Student: A lysine on one of the target's strands meets our starting nanobody through both its backbone and its side chain. The target is an Activator of Hsp90 ATPase homolog 1-like protein from Bacteroidota.

Target: MADIKKKVIVDTDSEKTFRVFLQDLGNWWPKAYTWSQDQLVALKVNPIVNGFFTEIGPYGFQSDWGRITKIDDNSITFYWQIGPSRAPEPNPERASEVEISFNNENGYTKILLEHRNFSKHGTEGDTYEEMMASSEGWDYILATFVEYLLTKAP

Starting nanobody: QVQLQESGGGLVQAGGSLRLSCAASGRGVSLLPMGWFRQAPGKEREFVAAIRSNEDNTKYVDSVKGRFTISRDNSKNTVYLEMNSLKPEDTAVYYCGAPVVTNEDGSFGFRYTYWGQGTQVTVSS

Here is the predicted structure of the unmutated complex.
Amino acid sequence: MADIKKKVIVDTDSEKTFRVFLQDLGNWWPKAYTWSQDQLVALKVNPIVNGFFTEIGPYGFQSDWGRITKIDDNSITFYWQIGPSRAPEPNPERASEVEISFNNENGYTKILLEHRNFSKHGTEGDTYEEMMASSEGWDYILATFVEYLLTKAP
Amino acid sequence: QVQLQESGGGLVQAGGSLRLSCAASGRGVSLLPMGWFRQAPGKEREFVAAIRSNEDNTKYVDSVKGRFTISRDNSKNTVYLEMNSLKPEDTAVYYCGAPVVTNEDGSFGFRYTYWGQGTQVTVSS
């Protein structure tokens, strides 16, 4: 089972890019890729070790996407606690892991995303990895981020 | 952020040759893989060829292997498609494309998000 490794190059400096990625998550993340979809109220991040990515939807809906295991000035690592059936996965032993870093290089920012340990999702882990690695997975998600970032002042 | 413009299309007799160019502008474009696609009337857009940024690492659809060659000149931010032994079936609008997200494993499974306006290639029998 292969890890997913994606790269994005943007002109925005790395500190701003990382800040926008986290603080504006609910503004740029594709709504179709949430439980709440068009009724999404907010996506929030508590940016500390053991903080959560949390979806807030209609009628008091609130559910975590995953727990942050590491965060520093230019990177974040968190459990991906959403199973192959799109159900929340409260057991971190059954979660995959995402690491995203924002690196200054030659006057631009290189974003690196790694999504690993899909086997922890169980027997559907390979199929789940293939979907997330496809053009409709992280490629689409990260492309919406870049589009959003272009609307922000330099 | 990335703008692409194709040129070099035209009318050519079967068996003839054309070279298409895709001029890319924007920061970091020399770091992006690039691809050529085509769309014939009444058909969906199809993949033709792709090239990665820092290697002569290329991929072609089977129907053009041996006839078409993709190349790039990073000093000019330009990608080329040399088309030889053209057939009427090659008639299409040709588009160049670039992804915003790339793989770290050298593969070609990209979601192409930047597109040019296209250039018409017509091959007469």
């Amino acid at each position: 089972m292969a890890d997913i490794k994606k790269k994005v190059i943007v002109d925005t400096d790395s500190e701003k890019t990382f800040r926008v990625f986290l603080q504006d998550l609910g503004n740029w993340w594709p709504k179709a890729y949430t439980w709440s979809q068009d009724q999404l109220v907010a996506l929030k991040v508590n940016p500390i070790v053991n903080g959560f990515f949390t979806e807030i939807g209609p009628y008091g809906f609130q559910s975590d996407w995953g727990r942050i295991t590491k965060i520093d000035d230019n990177s974040i690592t968190f459990y991906w606690q959403i199973g192959p059936s799109r159900a929340p996965e409260p057991n971190p032993e059954r979660a995959s892991e995402v690491e995203i870093s924002f690196n200054n290089e030659n006057g631009y920012t290189k974003i690196l995303l790694e999504h690993r340990n899909f086997s922890k999702h169980g027997t559907e882990g390979d199929t789940y990895e293939e979907m997330m690695a496809s053009s409709e997975g992280w490629d689409y998600i990260l492309a919406t981020f870049v589009e959003y970032l272009l609307t922000k002042a330099p | 952020q990335v703008q692409l413009q194709e040129s070099g299309g035209g009318l050519v007799q079967a068996g003839g040759s054309l070279r298409l160019s895709c001029a890319a502008s924007g920061r970091g474009v020399s770091l992006l893989p690039m691809g050529w696609f085509r769309q014939a009337p009444g058909k969906e857009r199809e993949f033709v060829a792709a090239i990665r940024s820092n290697e002569d690492n290329t991929k072609y659809v089977d129907s053009v292997k041996g006839r078409f060659t993709i190349s790039r000149d990073n000093s000019k931010n330009t990608v080329y498609l040399e088309m030889n032994s053209l057939k009427p079936e090659d008639t299409a609008v040709y588009y160049c494309g670039a992804p915003v997200v790339t793989n770290e494993d050298g593969s070609f499974g990209f979601r192409y998000t930047y597109w040019g306006q296209g250039t018409q290639v017509t091959v007469s029998s």

Tutor: That lysine is K7, numbering each chain sequentially. The nanobody's CDR3 loop touches both this strand and the target helix carrying D139 and V146. All structures here, and all verdicts on binding, are computed rather than measured.

Student: What happens if the nanobody takes T to E at position 102, R to I at 111 and T to G at 113?

Tutor: That variant is expected to hurt binding. In CDR3, E102 adds a salt bridge to target K7, but E104 loses its own. Isoleucine gives up R111's salt bridge to target E136, hydrogen bond to S135 and packing on Y140, plausibly the greater cost. Position 113 makes no steady contact.

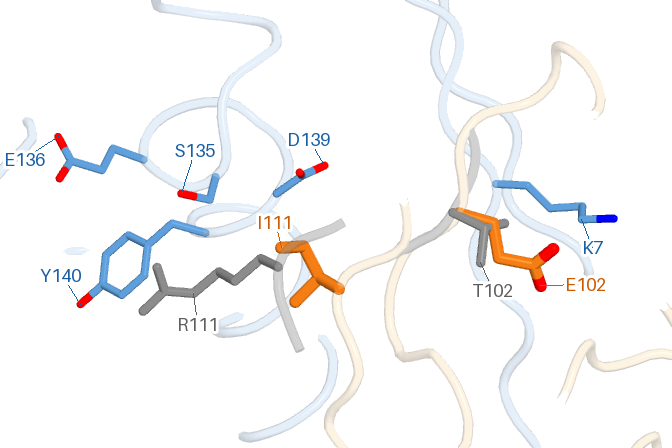
R to I at position 111 and T to E at 102 near target K7 and E136, with old side chains gray, new ones orange and target residues blue. Each close-up shows one of several predicted models, with close polar atoms joined by dashes; the text follows the consensus of the predictions, so the two can differ.

Student: And G to I at position 28, V to Y at 100 and T to E at 102?

Tutor: These are expected to help, and the variant becomes the current lead. In CDR1, I28 packs against target I9, V10, D11 and Y108, where glycine had no steady contact. Y100 extends valine's reach from target A143 and V146 to E147, and E102 pairs with K7. Extra buried surface and matched charges may both contribute.

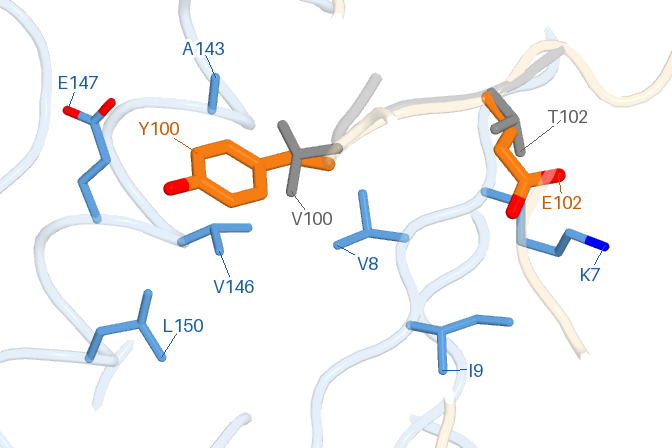
V to Y at position 100 and T to E at 102, beside target K7, V146 and E147.

Student: What about N to D at position 54 and T to G at 113?

Tutor: They are expected to help greatly, and both carry forward. Neither position steadily touches the target, before or after. Nanobody E104 gains a salt bridge to target K5, but the contacts hardly explain so large a gain.

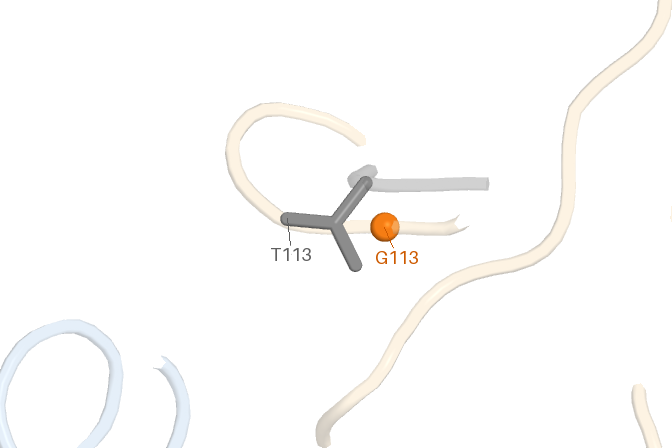
T to G at position 113, with no target residue close enough to draw.

Student: Next, R to N at position 27, Y to K at 100 and Y to L at 112?

Tutor: This is expected to hurt badly, and no reliable bound arrangement emerges. In the current lead, R27 pairs with target D11, while Y100 and Y112 lie against the helix. Removing several supports at once may be too much.

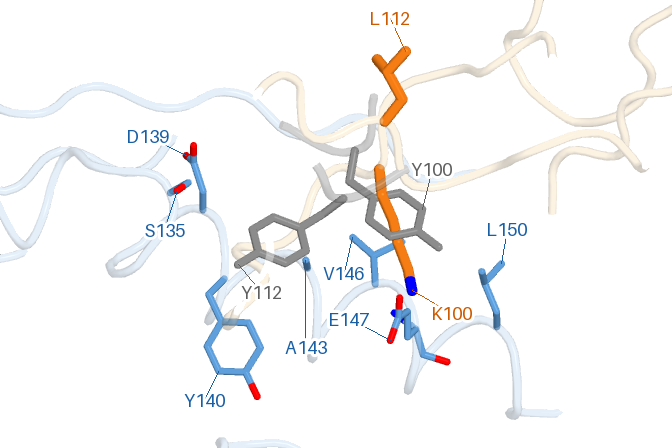
Y to K at position 100 and Y to L at 112, laid onto the earlier pose near target D139, Y140 and V146.

Student: How about P to D at position 33, E to G at 55 and G to N at 109?

Tutor: The trio is expected to help and becomes the current lead. N109 hydrogen-bonds to target D139, which glycine did not, and R111 gains packing on target S135, although E104's bridge to K5 goes. Positions 33 and 55 make no steady contact, yet could matter indirectly.

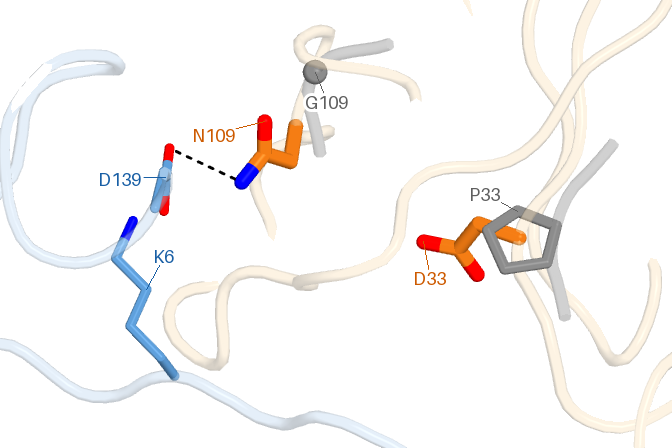
G to N at position 109 and P to D at 33, with target K6 and D139.

Student: Suppose we take R to Y at position 27, E to W at 104 and N to K at 109?

Tutor: That is expected to hurt considerably. Y27 touches target Y108 but loses arginine's bridge to D11 and hydrogen bonds to the N106 and G107 backbone. W104 still lies along the target strand, without the bridge to K7. K109 pairs with target D139 but approaches the like-charged K6. Charge matching seems poorer overall.

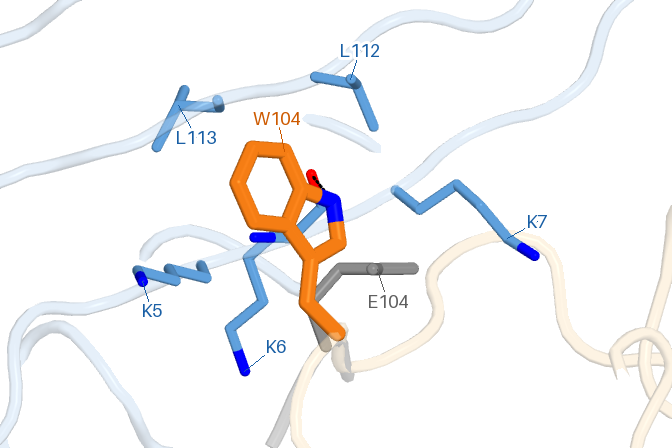
E to W at position 104, beside target K5, K6 and K7.

Student: And R to K at position 27, I to H at 28 and E to D at 102?

Tutor: They are expected to hurt severely. The nanobody shifts, and all three positions lose steady contact, including with target D11, I9 and K7. Preserving charge at 27 and 102 is not enough here, though the polar histidine could be responsible.

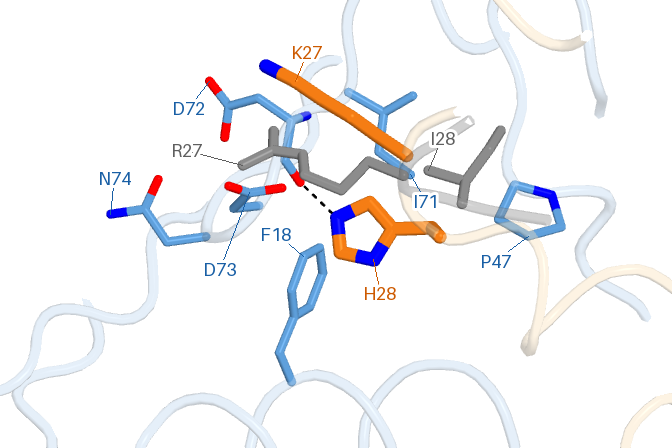
I to H at position 28 and R to K at 27, with the old binder laid onto the new pose near target F18, P47 and D72.

Student: What of Y to F at position 100, N to Q at 109 and R to K at 111?

Tutor: Conservative as they look, these are expected to hurt a great deal. Lacking the hydroxyl, F100 loses the hydrogen bond to target E147, and contact with L150 goes too. Q109 still bonds to target D139. K111 retains only packing on target S135, suggesting that arginine's broad, hydrogen-bonding tip matters beyond its charge.

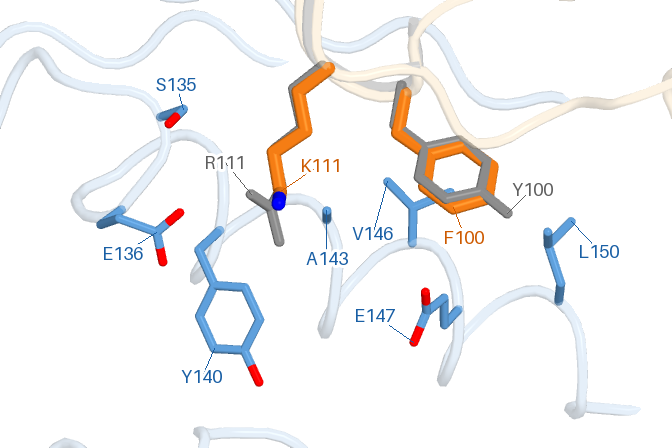
Y to F at position 100 and R to K at 111, near target S135, E136 and E147.

Student: Then L to Y at position 31 and Y to K at 100?

Tutor: The pair is expected to hurt. Y31 keeps leucine's packing and adds a hydrogen bond to target Y108. K100 forms a salt bridge with target E147 but leaves A143 and L150, so covering the helix may be worth more than pairing charges.

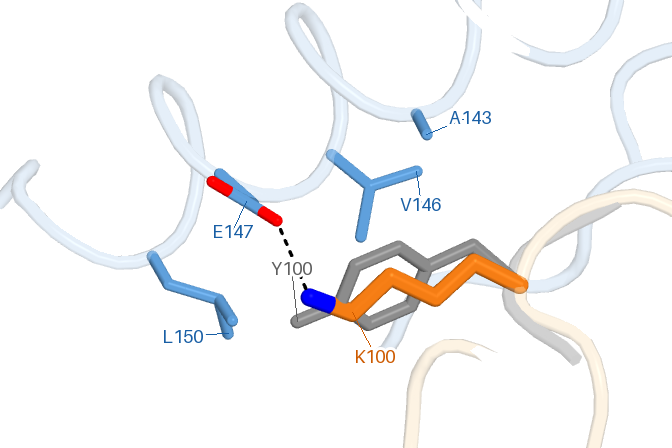
Y to K at position 100, facing target A143, V146, E147 and L150.

Student: How do V to D at position 101 and R to L at 111 fare?

Tutor: They are expected to hurt. Valine sits among target K6, V8, D139 and L142; aspartate loses the first two and brings negative charge beside D139, probably a poor match. L111 forfeits arginine's polar bonds, and nanobody N109 lets go of D139.

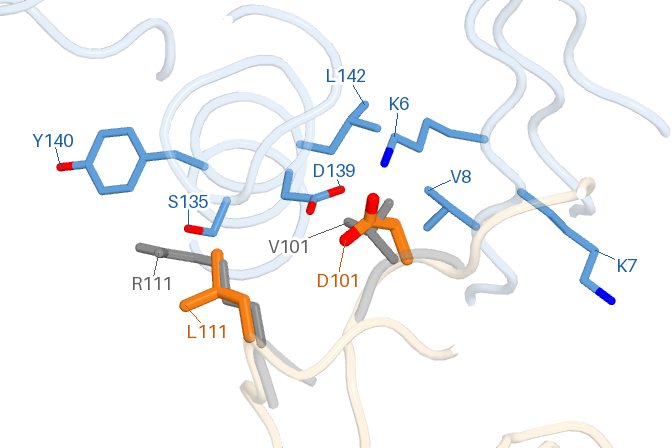
V to D at position 101 and R to L at 111, near target V8, D139 and L142.

Student: What about L to G at position 31, Y to H at 100 and E to V at 102?

Tutor: These mutations are expected to hurt. G31 only grazes target I9, where leucine packed against I9 and Y108. H100 still bonds to target E147 but misses L150. V102 keeps the backbone hydrogen bond to target K7 without the salt bridge. Each loss could contribute.

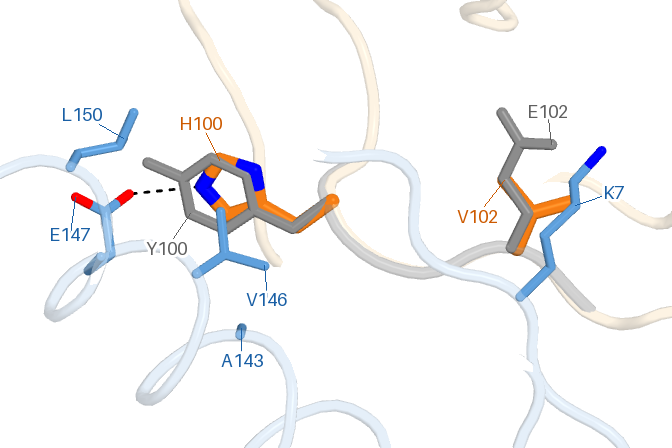
Y to H at position 100 and E to V at 102, beside target K7 and E147.

Student: And L to T at position 31 with V to I at 101?

Tutor: That variant is expected to hurt markedly. T31 loses target I9, and I101 keeps only D139 of valine's partners. Nanobody Y100 also parts from E147. Perhaps the space between strand and helix is too tight for an extra carbon.

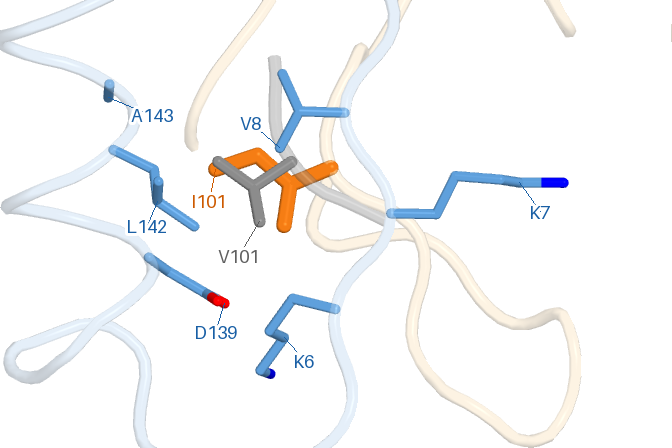
V to I at position 101, among target V8, D139 and L142.

Student: Now Y to A at position 100, N to D at 109 and R to I at 111?

Tutor: They are expected to hurt heavily. A100 no longer reaches the helix, D109 trades a hydrogen bond for likely repulsion from target D139, and I111 holds only target S135.

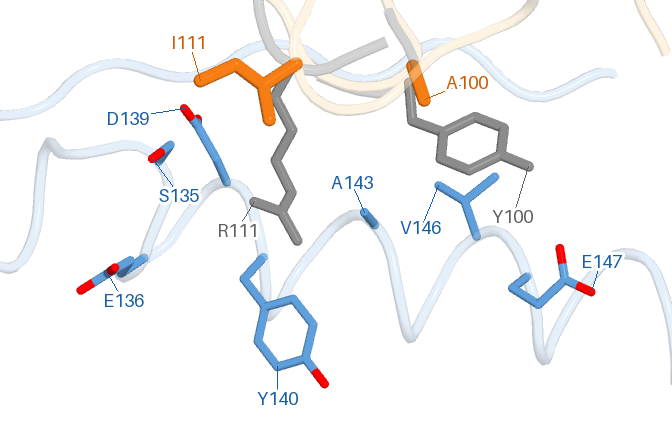
Y to A at position 100 and R to I at 111, near target E136, D139 and V146.

Student: What follows from L to A at position 31, R to S at 52 and D to G at 56?

Tutor: Binding is expected to stay about the same, so the current lead stands. A31 still packs against target I9 and Y108, suggesting a small nonpolar group can suffice. The CDR2 positions, 52 and 56, have no steady contact either way.

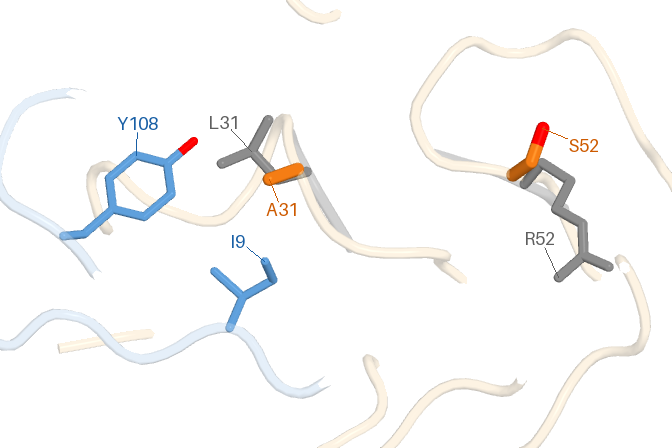
L to A at position 31 and R to S at 52, with target I9 and Y108.

Student: And Y to R at position 100 with E to Q at 102?

Tutor: Together they are expected to hurt. Of tyrosine's partners, R100 retains only target V146, forming no bridge to E147. Neutral Q102 stays against target K7 but cannot pair with its charge.

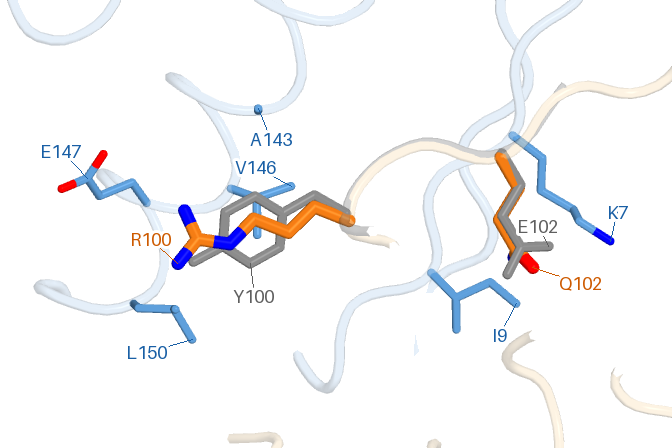
Y to R at position 100 and E to Q at 102, near target K7, V146 and E147.

Student: How about N to Y at position 103, R to A at 111 and Y to H at 114?

Tutor: This is expected to hurt substantially, and the nanobody moves. Y103 preserves the hydrogen bond to target K6, but A111 merely touches target S135, and H114 loses tyrosine's faint contacts. Losing the arginine is a plausible cause.

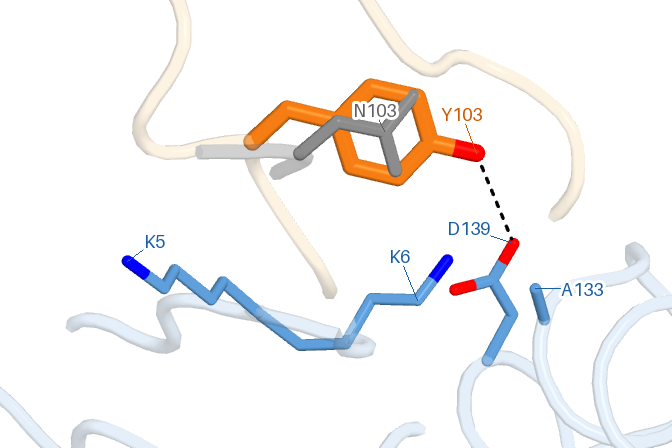
N to Y at position 103, near target K5, K6 and D139.

Student: What about R to Q at position 27, L to F at 32 and V to Y at 101?

Tutor: These are expected to hurt sharply, leaving no trustworthy model of the complex. Glutamine cannot supply R27's salt bridge to target D11, and tyrosine may crowd valine's site. L32 only brushed target I9, and the effects cannot be separated.

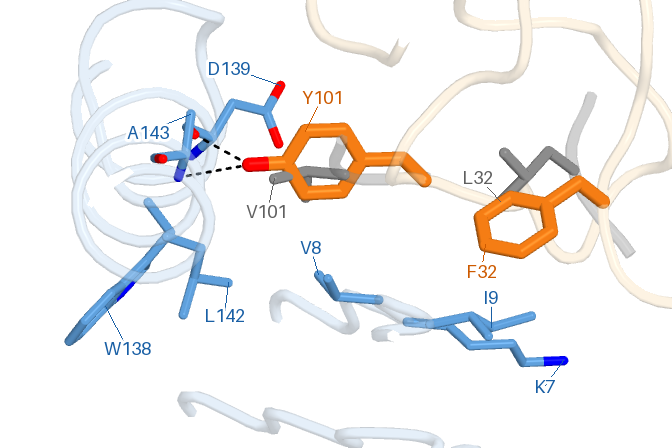
V to Y at position 101 and L to F at 32, near target V8, I9 and L142.

Student: Which design comes out best, then?

Tutor: The current lead, which adds I28, D33, D54, G55, Y100, E102, N109 and G113 to the start. It is predicted to bind far better, with a confidently modelled interface.

Best design: QVQLQESGGGLVQAGGSLRLSCAASGRIVSLLDMGWFRQAPGKEREFVAAIRSDGDNTKYVDSVKGRFTISRDNSKNTVYLEMNSLKPEDTAVYYCGAPYVENEDGSFNFRYGYWGQGTQVTVSS

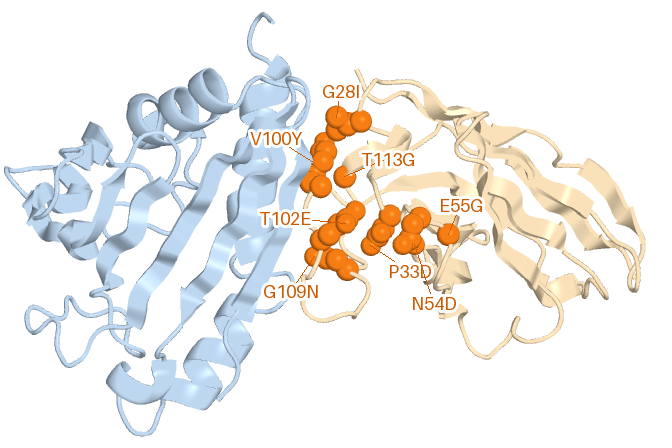
The whole final complex, with the target pale blue, the binder pale orange and side chains that differ from the start as orange spheres.

Student: So what does this target want from a binder?

Tutor: Mutations came in groups, so individual roles are inferred. Along the target's lysine-rich strand, the predictions favor backbone pairing, glutamates at nanobody positions 102 and 104 facing K7, and a hydrogen-bonding residue at 103 facing K6. In CDR1, they favor arginine at 27 for target D11, with isoleucine at 28 and leucine or alanine at 31 against I9 and Y108.

Toward the helix, they favor tyrosine at 100 to cover target A143, V146 and L150 and bond to E147, compact valine at 101, neutral asparagine at 109 for D139, and arginine at 111 for S135 and E136. They disfavor acids beside D139, extra bulk at 101, and replacing Y100 or either interface arginine, even with close chemical relatives.